The target is the phosphonate C-P lyase system protein PhnG from Bacillota.

Target sequence: MNEEHLRTILHRVNNGILSQLARSVLAASPEVRVIKPPQVGLVMMQARETVENEPFNLGEVLVTECTVALGEATGWGCCLGDDPERAYHLAVLDLALHLGVGPVDGIRAALLAEEERILREDGAEFANIARSRVQFEVLG

Starting binder, an 82-residue minibinder: MEERVIRLSNNVVLRVRQLSDTEVEAIIELKRSNGSILKAEFPIDRPPEQGFDIAEAIAANHKRLFERVYRARGEPLSEDER

Every structure and binding outcome described here comes from computational prediction rather than measurement.

## Mutant 1

Problem: For binding, is R to Y at binder position 7 an improvement or a regression over the starting design?

Solution: Neither; it is predicted to perform on par. The first-strand arginine has no stable target contact, and tyrosine only grazes target I129, probably too lightly to matter. The starting design remains the reference, the best design so far.

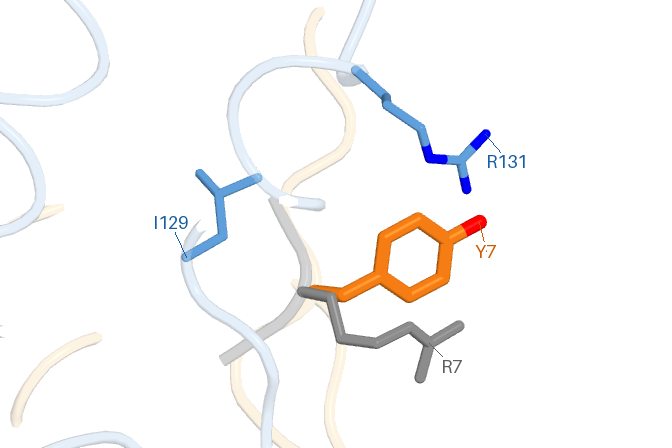
R to Y at position 7 near target I129 and R131, with the old side chain gray, the new one orange and target residues blue. Each close-up shows one of several predicted models, with close polar atoms joined by dashes; a bond that most other predictions lack is treated as absent in the text.

## Mutant 2

Problem: How does N to G at binder position 61 affect recognition of the target?

Solution: Predicted recognition improves. The asparagine, in the binder's helix, rests against target L80, which glycine hardly reaches. Meanwhile binder L38 gains packing against target R48 and F56. Removing a polar side chain from beside a leucine may let the binder settle more comfortably. This mutant becomes the reference.

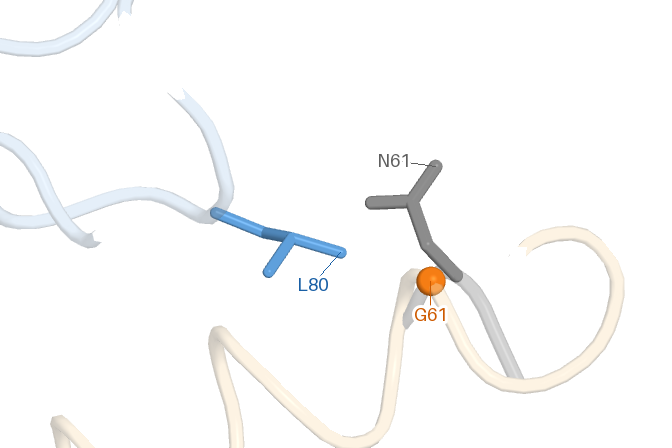
N to G at position 61, with target L80.

## Mutant 3

Problem: Should R to M at binder position 32, together with E to D at position 41, be avoided?

Solution: Yes, predicted binding drops sharply, and no reliable binding arrangement emerges. In the reference, binder R32 on the third strand forms a salt bridge with target E49. Binder E41 on the fourth bridges to target R48 and hydrogen-bonds to target Q46, backbone to backbone. Methionine has no charge and aspartate has less reach, but this pair cannot separate their effects.

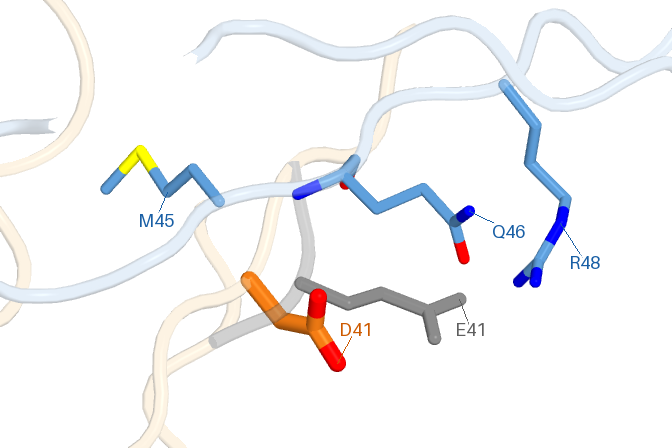
E to D at position 41, overlaid on the reference pose, with target M45, Q46 and R48.

## Mutant 4

Problem: Is R to Q at binder position 32 a step forward or back from the reference?

Solution: A large step back in the prediction, with no dependable pose. Glutamine can donate hydrogen bonds, but it is shorter than arginine and neutral. The likely cost is the charge pairing with target E49.

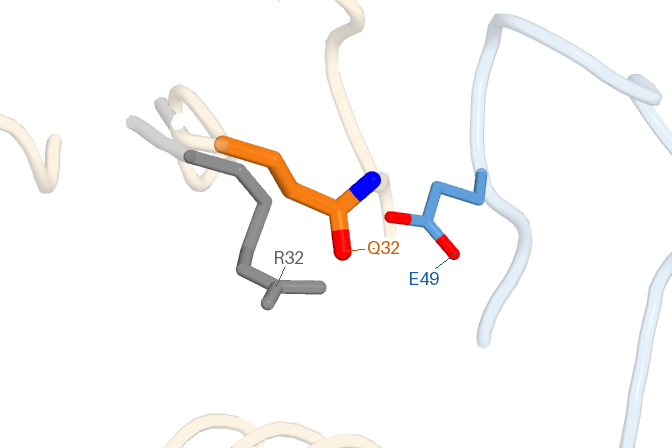
R to Q at position 32, overlaid on the reference pose, with target E49.

## Mutant 5

Problem: What happens to recognition with K to L at binder position 39 and D to E at position 53?

Solution: Predicted recognition suffers greatly. Binder K39, on the fourth strand, pairs its backbone with target R48; leucine loses that bond and only brushes target A47. In the helix, E53 keeps the aspartate's hydrogen bond to target H11 and packing on W76, and adds a salt bridge to target R7. However, the binder shifts, and its R32 and S36 let go of target E49. The new bridge apparently cannot offset these losses, though neither swap can be blamed individually.

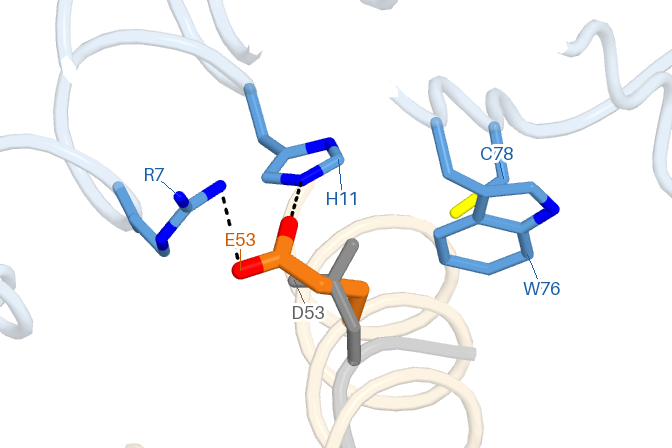
D to E at position 53, with target R7, H11, W76 and C78.

## Mutant 6

Problem: Should L to D at binder position 38 be avoided?

Solution: Not necessarily; it is predicted to be neutral. The fourth-strand leucine lies against target R48, E49 and F56, whereas aspartate puts a negative charge beside E49. The pose moves, and binder R32 and S36 lose their bonds to that glutamate. These changes do not explain the even result, and they caution that the R32 salt bridge is not essential in every pose. The reference stays.

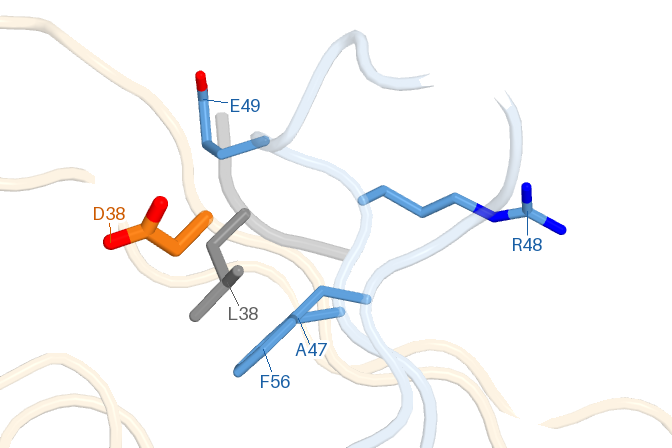
L to D at position 38, with target A47, R48, E49 and F56.

## Mutant 7

Problem: Taken alone, is R to M at binder position 32 an improvement or a regression?

Solution: A large predicted regression, leaving no trustworthy pose. This swap is therefore enough to produce an outcome like mutant 3's. Methionine is long and flexible but cannot form a salt bridge with target E49. Together with glutamine, it suggests that positive charge matters here.

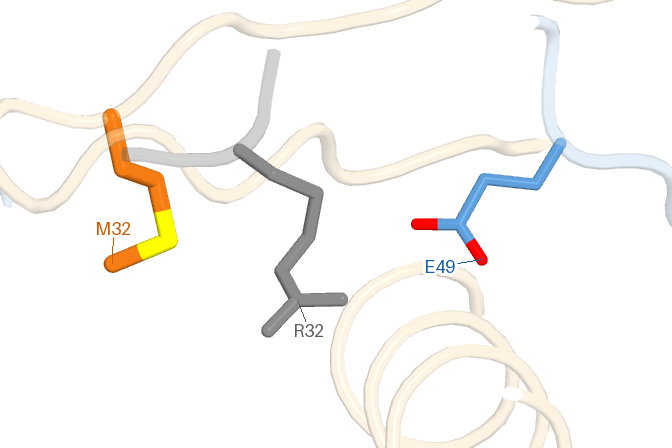
R to M at position 32, overlaid on the reference pose, with target E49.

## Mutant 8

Problem: How well does the binder recognise the target with L to Y at its position 8 and A to W at position 60?

Solution: Far less well, according to the prediction, which finds no convincing complex. Binder L8, on the first strand, hydrogen-bonds through its backbone to target R12, while helical A60 sits against target H11. Large aromatic rings could crowd either site, but neither swap is tested alone.

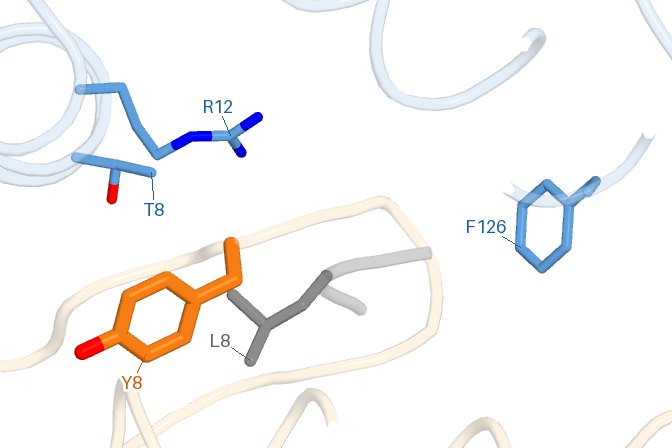
L to Y at position 8, with target T8, R12 and F126.

## Mutant 9

Problem: Is I to G at binder position 58 a swap to avoid?

Solution: Yes, predicted binding falls steeply, and the binder's placement becomes uncertain. The isoleucine extends from the helix onto target V43, V61 and V63, a hydrophobic patch on the target's strands. Glycine would leave that patch uncovered and may also loosen the helix.

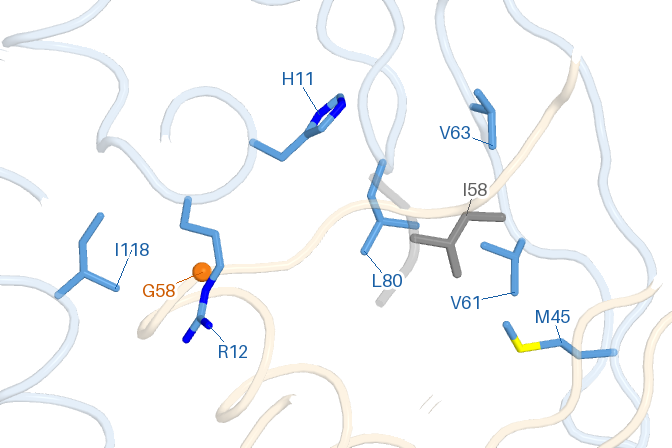
I to G at position 58, overlaid on the reference pose, with target H11, R12, M45, V61, V63, L80 and I118.

## Mutant 10

Problem: Does Q to D at binder position 50 improve on the reference or fall behind it?

Solution: It falls far behind in predicted binding, without a reliable pose. The helical glutamine lies against target W76. Aspartate is shorter and charged, so it plausibly covers the ring less well and is costlier to shield from water.

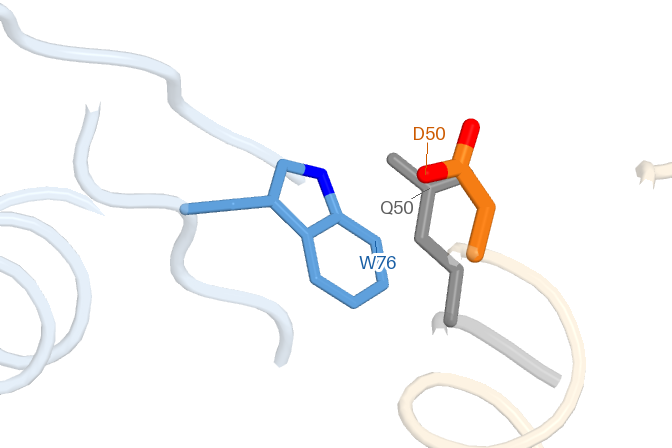
Q to D at position 50, with target W76.

## Mutant 11

Problem: What effect does R to H at binder position 4 have on recognition?

Solution: Predicted recognition suffers severely, and no credible arrangement is found. Binder R4, on the first strand, forms a salt bridge with target E4. Histidine is shorter and mostly uncharged at neutral pH, so it would replace that link poorly, though this may be only part of the reason.

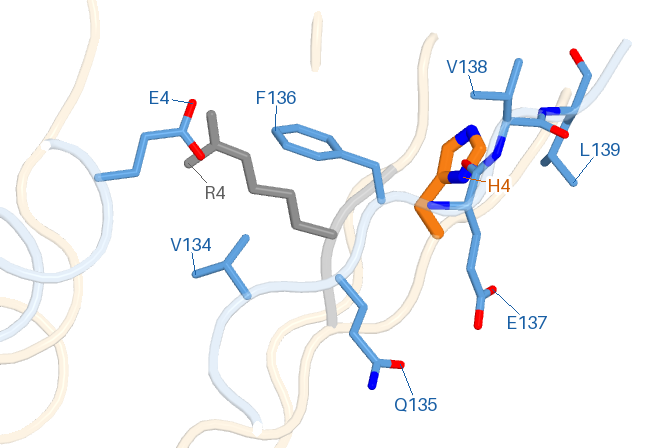
R to H at position 4, overlaid on the reference pose, with target E4 and V134 through L139.

## Mutant 12

Problem: Should A to R at binder position 40, combined with I to Y at position 54, be avoided?

Solution: Yes, expected binding drops heavily, with no dependable pose. Binder A40, on the fourth strand, touches target M45, and helical I54 packs against target W76 and C78. Both swaps bring bulk and polar groups into largely nonpolar contacts, so either could be responsible.

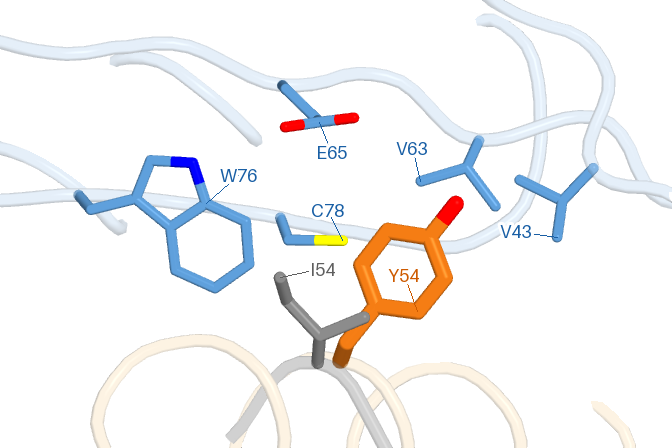
I to Y at position 54, with target V43, V63, E65, W76 and C78.

## Mutant 13

Problem: Are R to K at binder position 32 and G to N at position 61 together an improvement or a regression?

Solution: A predicted regression, though milder than the neutral replacements at 32. Lysine preserves the salt bridge to target E49, and asparagine again rests on target L80. Binder L38 loses its packing on target R48 and F56, and binder K63 its bridge to target D122. Undoing mutant 2 could account for the decline, so lysine's own effect remains unknown.

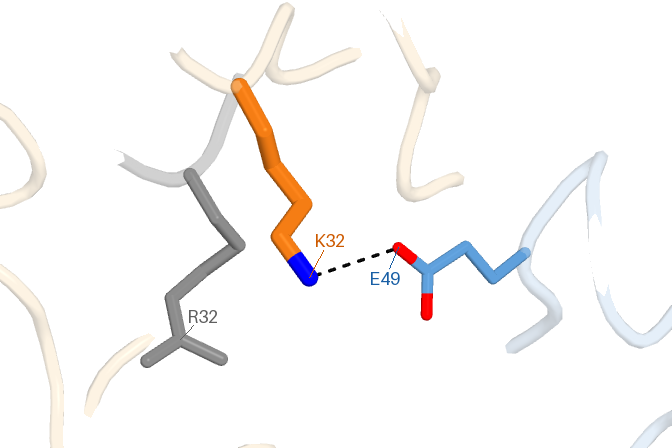
R to K at position 32, with target E49.

## Mutant 14

Problem: How does recognition respond to A to L at binder position 40?

Solution: It is predicted to improve. Alanine reaches only target M45, while leucine also covers A47. The pose shifts: binder L38 loses its packing, but binder I58, R68 and V69 gain contact with target L80, L58 and A47, respectively. A larger nonpolar side chain seems to fill this hydrophobic region better. This mutant, which retains G61, is the new reference.

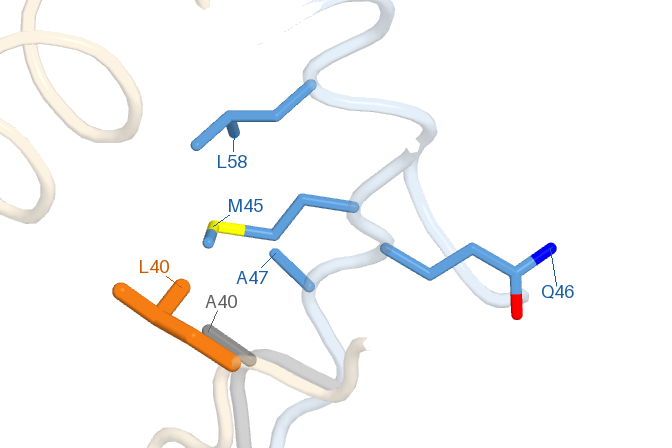
A to L at position 40, with target M45, Q46, A47 and L58.

## Mutant 15

Problem: Should S to G at binder position 9, along with E to I at position 41, be avoided?

Solution: No, the pair boosts predicted binding. The first-strand serine has no lasting target contact, and glycine just skims target G123 and A124. Nearby, binder R7 gains backbone pairing and a salt bridge with target E125. Binder I41 gives up the bridge to target R48 but keeps the backbone bond to Q46, while binder L40 loses contact with target M45. Glycine's flexibility or isoleucine's preference for strands might help, but the credit cannot be divided. Both swaps enter the reference.

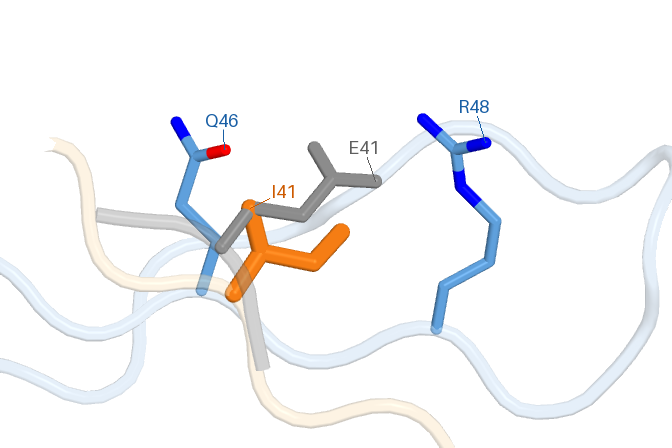
E to I at position 41, with target Q46 and R48.

## Mutant 16

Problem: Is K to D at binder position 39 a gain or a loss for binding?

Solution: Neither; the prediction puts it level with the reference. Aspartate keeps the backbone bond to target R48 and adds a salt bridge to it. However, binder R7 loses its backbone bond and bridge to target E125, so the changes may cancel. The swap is not kept.

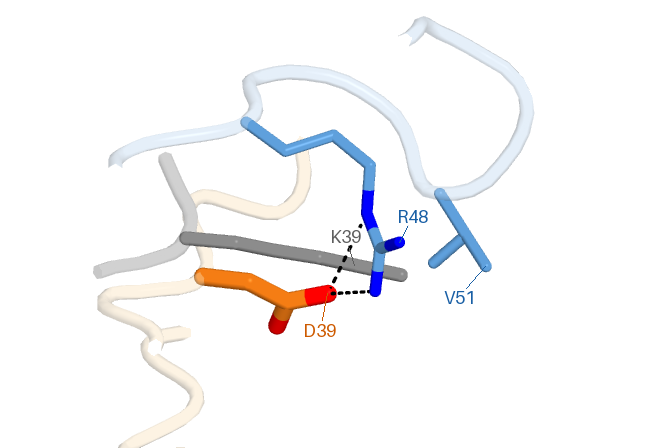
K to D at position 39, with target R48 and V51.

## Mutant 17

Problem: What does R to L at binder position 4 do to recognition?

Solution: Predicted recognition suffers badly, with no reliable pose. In the current reference, the arginine only grazes target E4, so its contacts do not explain so large a loss. Since histidine also fares poorly, a long, positive side chain may matter here in some other way.

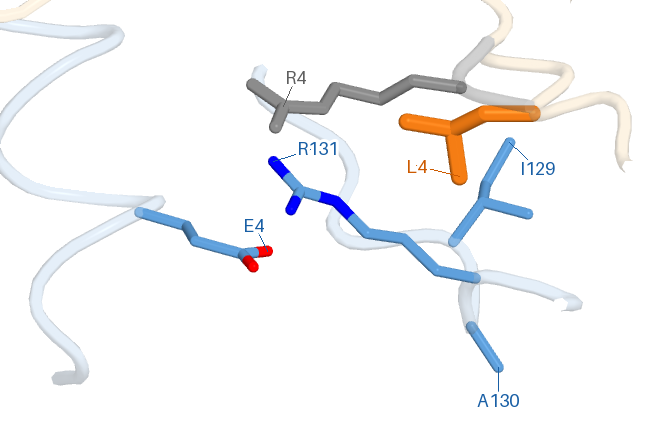
R to L at position 4, overlaid on the reference pose, with target E4, I129, A130 and R131.

## The resulting design

The best design is mutant 15, predicted to bind far better than the start. It carries S to G at position 9, A to L at 40, E to I at 41 and N to G at 61.

Final sequence: MEERVIRLGNNVVLRVRQLSDTEVEAIIELKRSNGSILKLIFPIDRPPEQGFDIAEAIAAGHKRLFERVYRARGEPLSEDER

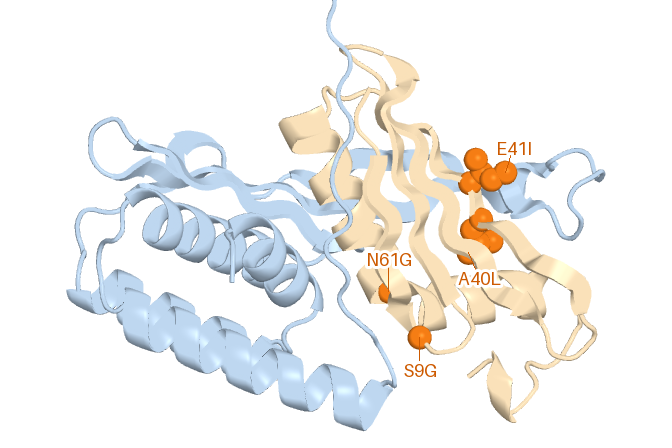
The whole final complex, with the target pale blue, the binder pale orange and side chains that differ from the start as orange spheres.

The predictions favor a binder whose fourth strand pairs with target Q46 and R48 through the backbone at positions 39 and 41, and whose helix covers the target's nonpolar surface. They favor hydrophobic side chains at binder positions 58, against target V43, V61 and V63, and 40, against A47. In the final model, binder F42 and I54 extend this packing, and binder Q50 lies on target W76. Glycine is preferred to asparagine at binder position 61, near target L80.

Around this core, the predictions favor arginine at binder position 32, facing target E49, and at position 4. Binder R7 also pairs with target E125 in the best design.

They argue against neutral replacements for those arginines at 4 and 32, glycine at 58 and aspartate at 50. Bulky pairs at 8 and 60, or at 40 and 54, also fare poorly, and an added salt bridge brings no predicted gain in the mutants that lose other links along the way.